# An antibody Fv against an EthD domain-containing protein

The surface this Fv covers is formed by a helix, the loop that follows it, and a second loop and helix from near the target's N-terminus. The target is a fungal EthD domain-containing protein, or possibly one domain of it.

Target: MSFNLLILYACHDDAKFDMQYYLHVHMPLVERYWRPAGLLGWKVIEFGAHHQSGDYAGCPPPRIANLMTWEDEESYCAASKGPGASEICADAMTFSNRKPIFITGTTVDMG

Starting Fv: VH: EVQLVQSGAEVKKPGESLKISCKGSGYTFTRTTIGWVRQMPGKGLEWMGIIKLHIDDIRYSPSFQGQVTISADKSISTAYLQWSSLKASDTAMYYCARLGIPAIKESFWGQGTLVTVSS VL: DIQMTQSPSSLSASVGDRVTITCRASQSDLVTLNWYQQKPGKAPKLLIYASSNLQSGVPSRFSGSGSGTDFTLTISSLQPEDFATYYCQQSDYNLYTFGQGTKVEVK

Co-folded model of the target and the binder:
Amino acid sequence: MSFNLLILYACHDDAKFDMQYYLHVHMPLVERYWRPAGLLGWKVIEFGAHHQSGDYAGCPPPRIANLMTWEDEESYCAASKGPGASEICADAMTFSNRKPIFITGTTVDMG
Amino acid sequence: EVQLVQSGAEVKKPGESLKISCKGSGYTFTRTTIGWVRQMPGKGLEWMGIIKLHIDDIRYSPSFQGQVTISADKSISTAYLQWSSLKASDTAMYYCARLGIPAIKESFWGQGTLVTVSS
Amino acid sequence: DIQMTQSPSSLSASVGDRVTITCRASQSDLVTLNWYQQKPGKAPKLLIYASSNLQSGVPSRFSGSGSGTDFTLTISSLQPEDFATYYCQQSDYNLYTFGQGTKVEVK
């Protein structure tokens, strides 16, 4: 069963996010370290303002998400503490002025 | 070649204004982060604040919020640090630094600007 | 605010010694921890970024380690050019902070 990391960005009214840097610099860095470590794929989603509603645990709705799919939880946990993890984490301050939210979970079913 | 070149040393009196500069070359200035660091005589390093040029975000260390202004002119690849009214306690060396992405970049600091504020 | 405390404030060492400098953060929620070297009259030089990553052009005798609140810079065999002041520096999304520095002097 695959394991997922959902990263939420730009959850604040004053959030700033550089999508071009993220896609062309940050994600290649992520792939360099995490693809060999069990990262299967990822999907970057940009949410439209007109389609957002609700309140996320005292945080404004996110504007960007990245759903990262892993071989299993063990692979994700090892990668998150392994080579490149500190570098990937630090790089986030380059493209975002706000701390992202990390949410993890196991795939239960697929349509 | 990446370079940060700062404006020359300044001798000022208390109450005067001052704007010092940090000009970048050899890289895409508008897609970087520039930070300002103070070093008082015989003392350690203190971060004053940063400007993230690619997202137009400025953040100040709490000790410096309201005390200085950080700005940039992207058309000439130059960052600035500015005082409206200098104090004798502002006497220090001021460095600008390109805060790099973590991957494989050399450290890039300006040569420093010595500011002396005395009666 | 995250405060950074370095230990020791200064130390005396001989060429060839193994030197260890520690840095403790007041909170564990910092994003990254860097190490800088500064010699008199010179701008600081980045040695280690993101706790343990060696900056390009920095000799392999320098290494960094640690996580949470406790971080260490190690010089495995001190060289004459390593006598300098060393600073740790933390970053998070709101604040950047240096430790007070550690002066490494010739014994």
């Amino acid at each position: 069963m695959s394991f997922n990391l959902l990263i939420l960005y730009a959850c604040h009214d004053d959030a700033k996010f550089d999508m071009q840097y993220y896609l062309h610099v940050h994600m290649p860095l992520v792939e360099r370290y995490w693809r060999p470590a069990g990262l299967l794929g990822w999907k970057v989603i940009e949410f439209g303002a007109h389609h957002q509603s609700g309140d996320y645990a005292g945080c404004p709705p996110p504007r960007i998400a990245n759903l990262m799919t892993w071989e299993d939880e063990e692979s994700y946990c090892a990668a998150s503490k392994g080579p490149g993890a500190s570098e990937i984490c630090a790089d986030a301050m380059t493209f975002s002025n706000r701390k992202p939210i990390f949410i993890t979970g196991t795939t239960v079913d697929m349509g | 070649e990446v370079q940060l070149v700062q404006s020359g040393a300044e001798v000022k009196k208390p109450g005067e204004s001052l704007k010092i500069s940090c000009k970048g070359s050899g890289y895409t200035f508008t897609r970087t982060t520039i930070g300002w660091v103070r070093q008082m005589p015989g003392k350690g390093l203190e971060w004053m604040g940063i400007i993230k040029l690619h997202i137009d975000d400025i953040r100040y260390s709490p000790s410096f919020q309201g005390q200085v202004t950080i700005s940039a002119d992207k058309s000439i690849s130059t960052a600035y640090l500015q005082w409206s009214s200098l104090k004798a306690s502002d006497t220090a060396m001021y460095y600008c630094a390109r805060l790099g992405i973590p991957a494989i970049k050399e450290s890039f600091w300006g040569q420093g600007t010595l500011v002396t504020v005395s009666s | 605010d995250i405060q950074m405390t370095q230990s020791p404030s200064s130390l005396s060492a001989s060429v060839g010694d193994r030197v260890t400098i520690t840095c403790r953060a007041s909170q564990s929620d910092l994003v990254t921890l860097n190490w800088y070297q500064q010699k008199p009259g010179k701008a600081p030089k980045l040695l280690i970024y993101a706790s343990s990553n060696l900056q390009s052009g920095v000799p392999s005798r320098f290494s960094g380690s640690g996580s949470g609140t406790d971080f260490t810079l190690t010089i495995s065999s001190l060289q004459p050019e390593d006598f300098a002041t060393y600073y740790c520096q933390q970053s998070d999304y709101n604040l950047y902070t240096f430790g007070q520095g550690t002066k490494v002097e010739v014994k």

HC and LC mark the antibody's heavy and light chains, each numbered sequentially rather than by an antibody scheme; residues without a prefix are the target's. All structures and outcomes here are predictions, untested by experiment.

At the outset, CDR-H2 lies across Lys16–Asp18 and Met93–Asn97, CDR-H3 and CDR-L1 meet the helix around Ala90, and CDR-L3 follows the loop to Pro100. Each mutant is built on, and compared with, the current lead.

## Mutant 1

HC T33I + LC S51D is favored by the calculation and becomes the current lead. Neither original residue holds a steady contact. In CDR-H1, HC Ile33 now packs against Thr94, while LC Asp51 in CDR-L2 only grazes Ser86. The added nonpolar contact is a plausible cause, though the swaps are not separated.

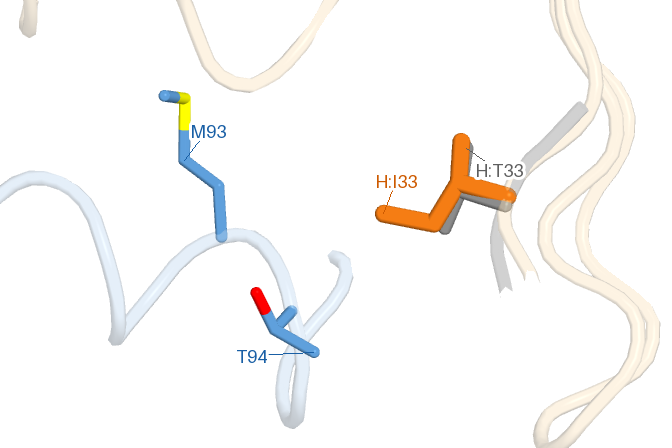
HC T33I beside Met93 and Thr94, with the old side chain gray, the new one orange and target residues blue. Here and below, any dashes link polar atoms that lie close in one sampled model; only those that persist from model to model count as bonds in the text.

## Mutant 2

With HC D57P + HC A103R + LC A50F + LC D51E, predicted binding is sharply reduced. The model cannot place this mutant reliably, so its contacts are unknown. Proline cannot reproduce the side-chain hydrogen bond from HC Asp57 to Asn97, and the other swaps add bulk, near Asp91 for HC Ala103 and near Ser86 for the LC pair.

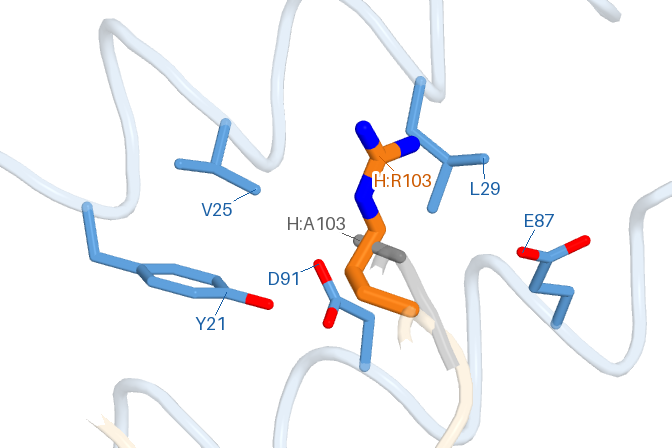
HC A103R with Tyr21, Val25, Leu29, Glu87 and Asp91.

## Mutant 3

HC K52R + HC H54N + HC I104N is predicted to be beneficial and is carried forward. In CDR-H2, HC Asn54 adds a hydrogen bond to Asp18, which histidine only packed against, and keeps the bond to the Thr94 backbone. HC Arg52 still binds the backbone of Met93 but not that of Ser96. HC Asn104 in CDR-H3 gives up a faint touch on Tyr21. An amide donor facing a carboxylate may be the useful change.

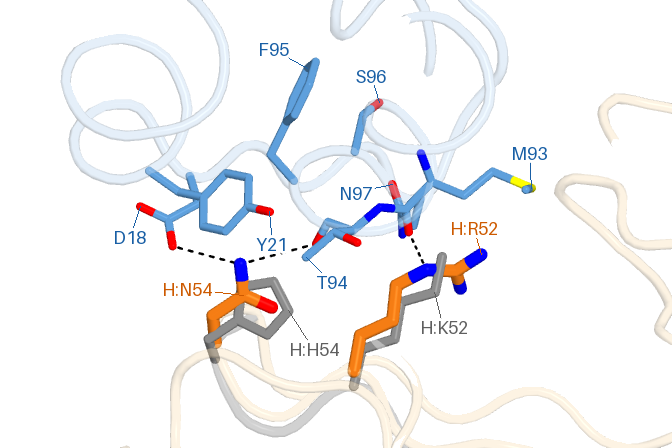
HC H54N and HC K52R with Asp18, Met93, Thr94 and Ser96.

## Mutant 4

The calculation strongly disfavors HC D57Q + HC I101K + LC T32I, and no trustworthy pose emerges. In the current lead, HC Ile101 rests on Glu87 and Ala90, and LC Thr32 on Ala90. Crowding a charge into that spot could be costly, as could disturbing the bond from HC Asp57 to Asn97.

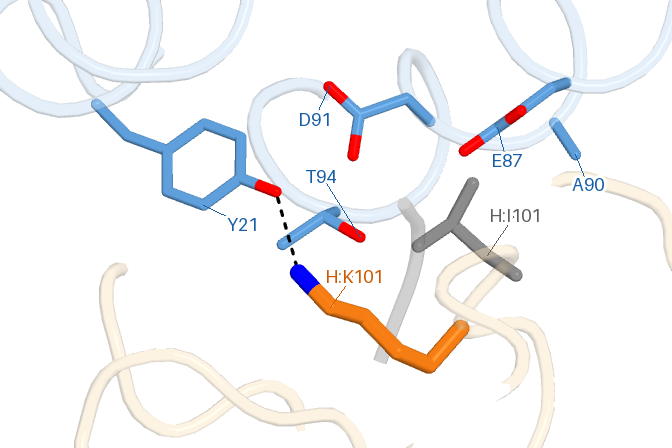
HC I101K with Tyr21, Glu87, Ala90 and Asp91.

## Mutant 5

For HC I55L + LC N94Q, predicted binding is improved, giving a new lead. HC Leu55 keeps isoleucine's packing on Lys16, Phe17, Asp18 and Ser96, leaves Asn97, and gains a hydrogen bond from its own backbone to Lys16. In CDR-L3, LC Gln94 bonds to the Asn97 backbone, which the shorter asparagine apparently cannot reach.

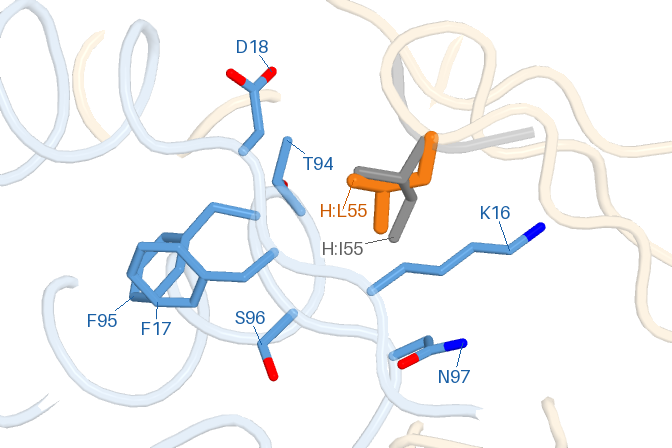
HC I55L with Lys16, Phe17, Asp18, Ser96 and Asn97.

## Mutant 6

HC L55I + LC T32V is disfavored by the calculation. Restoring isoleucine loses the backbone bond to Lys16 and trades Ser96 for Asn97, while LC Val32 extends threonine's packing from Ala90 to Met93. Together with the previous mutant, this suggests that the target's loop suits leucine better than a β-branched residue.

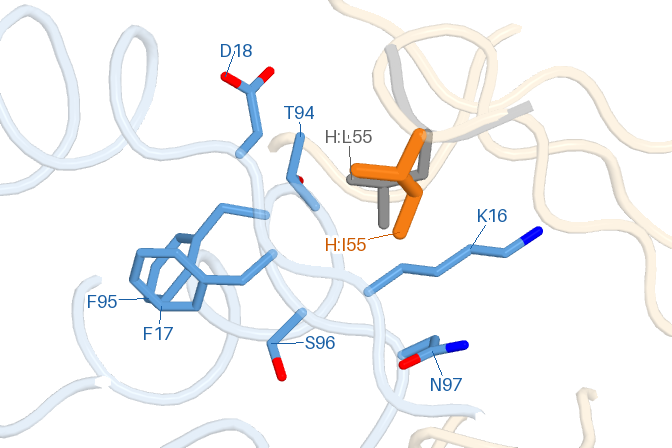
HC L55I with Lys16, Phe17, Asp18, Ser96 and Asn97.

## Mutant 7

HC D57T + LC V31L is predicted to be deleterious. HC Thr57 drops the hydrogen bond to Asn97 and leans on Lys16, while the backbones of HC Leu55 and HC Asp56 both lose their bonds to that lysine. LC Leu31 adds Cys89 to its Met93 contact, evidently too little to compensate.

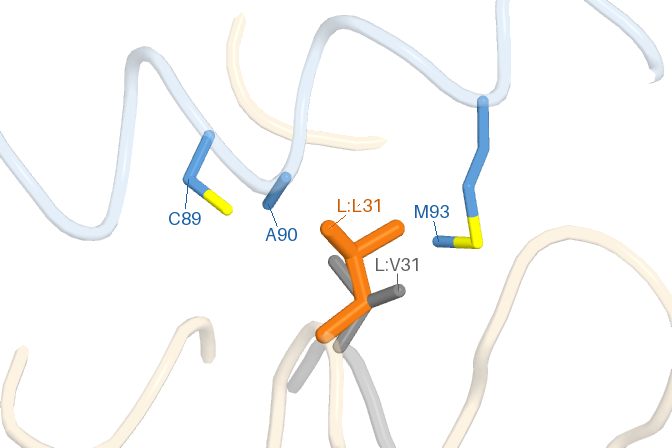
LC V31L with Cys89, Ala90 and Met93.

## Mutant 8

With HC N54T + HC D57M + LC V31I, predicted binding is reduced. Packing spreads, with HC Thr54 reaching Tyr21, HC Met57 reaching Lys16 and LC Ile31 reaching Cys89. However, the hydrogen bonds from HC Asn54 to Asp18 and HC Asp57 to Asn97 disappear. Extra packing seems a poor substitute for them.

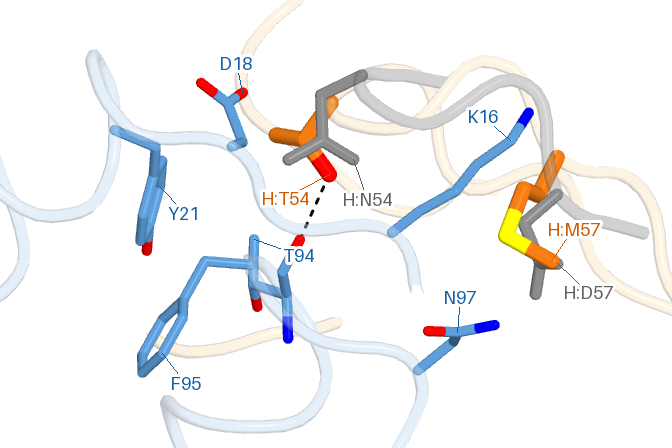
HC N54T and HC D57M with Lys16, Asp18, Tyr21 and Asn97.

## Mutant 9

The single swap HC E106P is favored by the calculation and joins the lead. Neither residue at this CDR-H3 position makes steady contact, so the effect is presumably indirect. HC Asn104 now packs on Met93 and HC Leu55 on Asn97. Proline may help set the loop's shape, or removing a charge may matter.

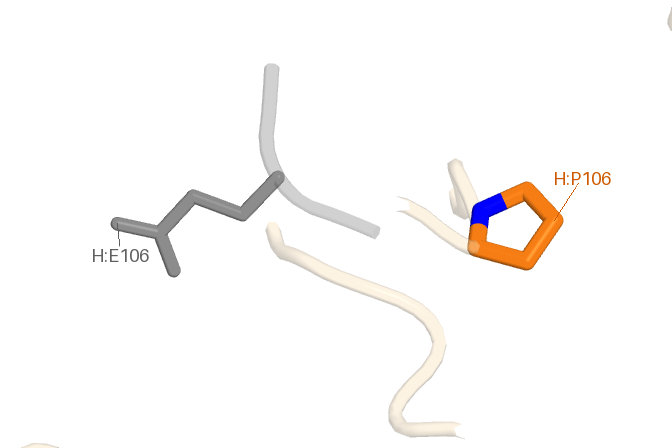
HC E106P, with the old binder laid onto the new pose and no target residue close enough to draw.

## Mutant 10

HC P102W + HC N104W + LC N53E is predicted to be strongly deleterious. Both tryptophans merely brush the target, and the Met93 contact of HC Asn104 goes, along with HC Ala103's hold on Glu87 and Asp91. LC Glu53 loses asparagine's bond to Ser86 and packing on Glu87. Bulk probably displaces CDR-H3, and Glu87 may repel the new carboxylate.

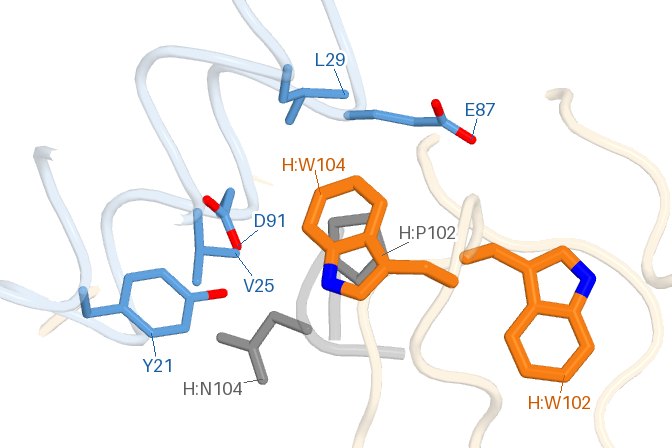
HC N104W and HC P102W with Tyr21, Leu29, Glu87 and Asp91, the old binder laid onto the new pose.

## Mutant 11

HC I101V leaves predicted binding essentially unchanged, and the current lead stays. By now HC Ile101 packs on Tyr21, and valine does the same, so the extra carbon appears dispensable.

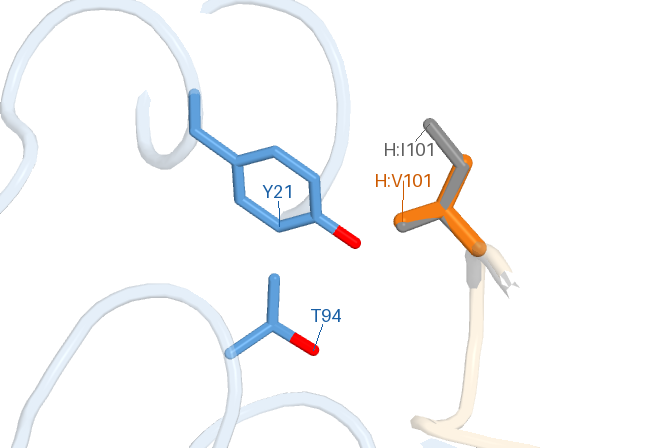
HC I101V with Tyr21 and Thr94.

## Mutant 12

HC I101V + LC V31F + LC Y93F is predicted to be about neutral and is not kept. HC Val101 again meets Tyr21, while LC Phe31 sits more loosely than valine on Cys89 and Met93. LC Phe93 preserves tyrosine's contacts from Ala92 to Pro100, except Asn97, suggesting that the hydroxyl contributes little.

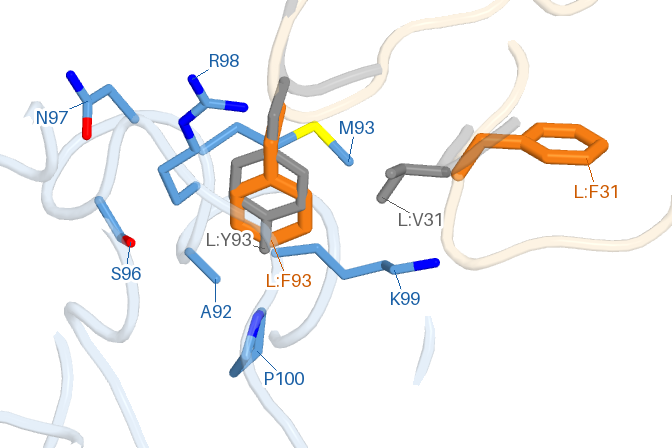
LC Y93F and LC V31F with the target stretch from Ala92 to Pro100.

## Mutant 13

The calculation disfavors HC R31K + HC I101L + LC V31P + LC N53A. HC Leu101 and LC Pro31 retain their predecessors' packing, and HC Lys31 sheds only marginal contacts. The clearest loss is in CDR-L2, where LC Ala53 leaves Ser86 and Glu87, and the LC Ala50 backbone releases Ser86. This may explain the decline.

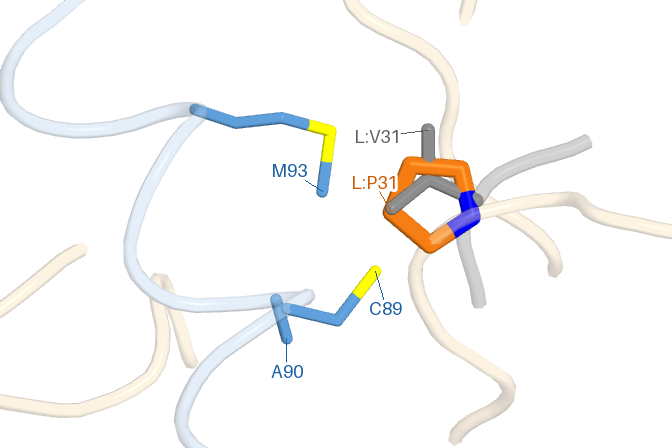
LC V31P with Cys89, Ala90 and Met93.

## Mutant 14

For HC I33L + LC T32V + LC Y93Q + LC Y96H, predicted binding is improved, and all four swaps are kept. HC Leu33 firms up a contact with Thr94 that had grown faint, and LC Val32 covers Cys89 and Met93 as well as Ala90. LC Gln93 covers less than tyrosine, and LC His96, like its predecessor, has no steady contact.

CDR-L1 also gains, with LC Leu30 packing on Cys89 and Lys99 and the LC Asp29 backbone bonding to Lys99. Removing the ring at LC position 93 may let that loop settle. LC T32V also appeared in the disfavored mutant 6, so its own contribution is uncertain.

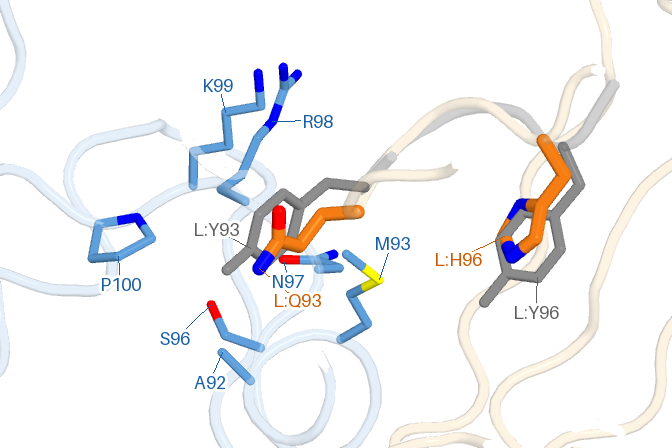
LC Y93Q and LC Y96H with Met93, Asn97, Arg98 and Lys99.

## Mutant 15

HC L33F + HC N104T + LC V32Y + LC D51N is heavily disfavored by the calculation. HC Phe33 adds Met93 to its contacts, but LC Tyr32 loses Cys89, and CDR-L1 gives up its recent bond to Lys99. Hydrogen bonds that have formed from HC Asn104 to Thr94 and LC Asp51 to Ser86 also vanish. The rings may be too large for this helix face.

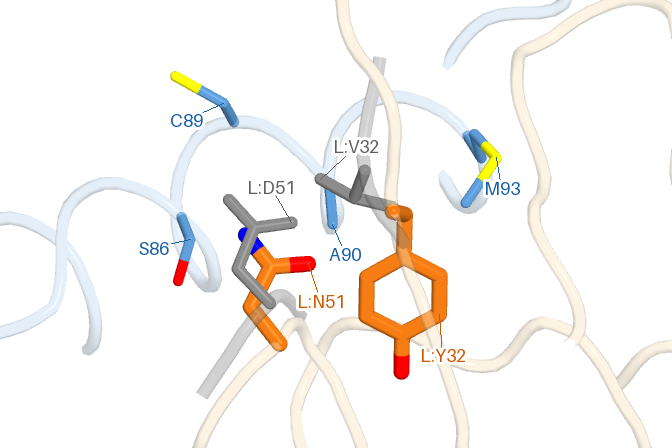
LC V32Y and LC D51N with Ser86, Cys89, Ala90 and Met93.

## Mutant 16

With HC R52L + HC L55I + HC N104L + LC Y49F, predicted binding is greatly reduced, and the pose is too uncertain to read. Leucine side chains cannot supply the bonds from HC Arg52 to the Met93 backbone or HC Asn104 to Thr94. The other swaps alter residues packing on Lys16 and Glu87, so no single cause stands out.

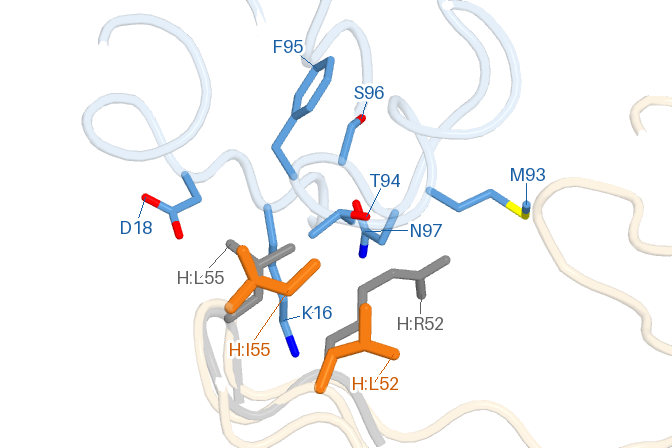
HC L55I and HC R52L with Lys16, Asp18, Met93 and Asn97.

## Mutant 17

HC D57E + LC Y49D is predicted to be markedly deleterious. HC Glu57 keeps the charge and packs on Lys16 and Asn97, but loses the hydrogen bond, hinting that length matters. A salt bridge from HC Arg59 to Asp14 also goes. In the framework, LC Asp49 abandons tyrosine's packing on Glu87, which may repel it.

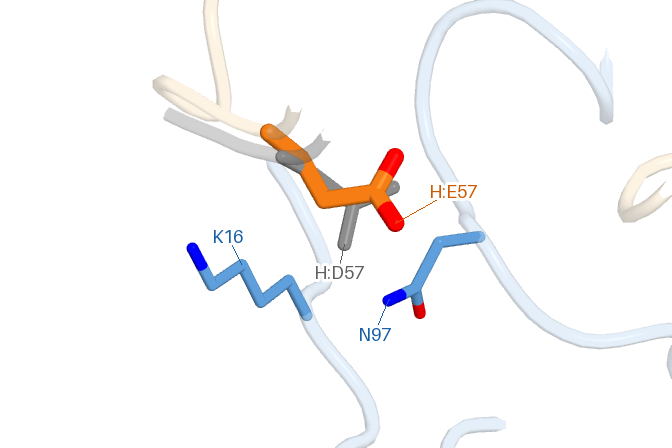
HC D57E with Lys16 and Asn97.

## What the target wants

Mutant 14 is the best design overall, with a confidently modelled interface and predicted binding far better than at the start. It carries HC T33L + K52R + H54N + I55L + E106P and LC T32V + S51D + Y93Q + N94Q + Y96H.

Final Fv: VH: EVQLVQSGAEVKKPGESLKISCKGSGYTFTRTLIGWVRQMPGKGLEWMGIIRLNLDDIRYSPSFQGQVTISADKSISTAYLQWSSLKASDTAMYYCARLGIPANKPSFWGQGTLVTVSS VL: DIQMTQSPSSLSASVGDRVTITCRASQSDLVVLNWYQQKPGKAPKLLIYADSNLQSGVPSRFSGSGSGTDFTLTISSLQPEDFATYYCQQSDQQLHTFGQGTKVEVK

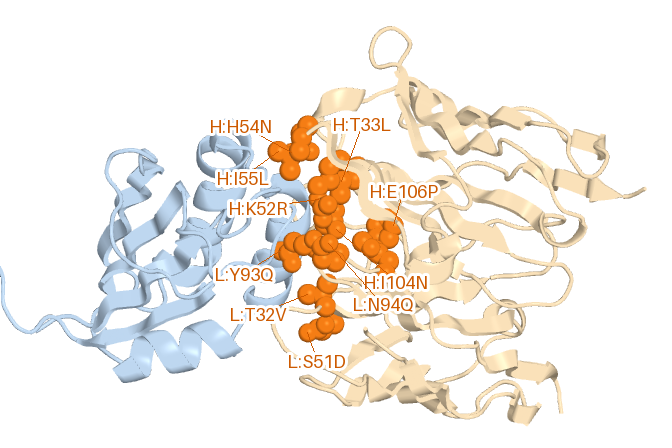
The final complex, with the target pale blue, the binder pale orange and side chains changed from the start as orange spheres.

On the helix, the predictions favor modest aliphatic side chains: HC Leu33 on Thr94, and LC Val32 and LC Leu30 around Cys89. Nearby Tyr21 accepts isoleucine or valine at HC position 101. HC Leu55 suits the Lys16–Asp18 loop, and HC Pro106 helps without steady contact.

Around this packing, they favor well-placed polar groups: HC Arg52 to the Met93 backbone, HC Asn54 to Asp18, HC Asn104 to Thr94, LC Asp51 to Ser86, and both HC Asp57 and LC Gln94 to Asn97. Salt bridges join HC Arg59 to Asp14 and LC Asp92 to Lys99.

The calculation argues against replacing HC Asp57, placing large aromatics at HC positions 33, 102 and 104 or LC position 32, and putting acids at LC positions 49 and 53 beside Glu87. These cautions all come from combined swaps, so each remains an inference.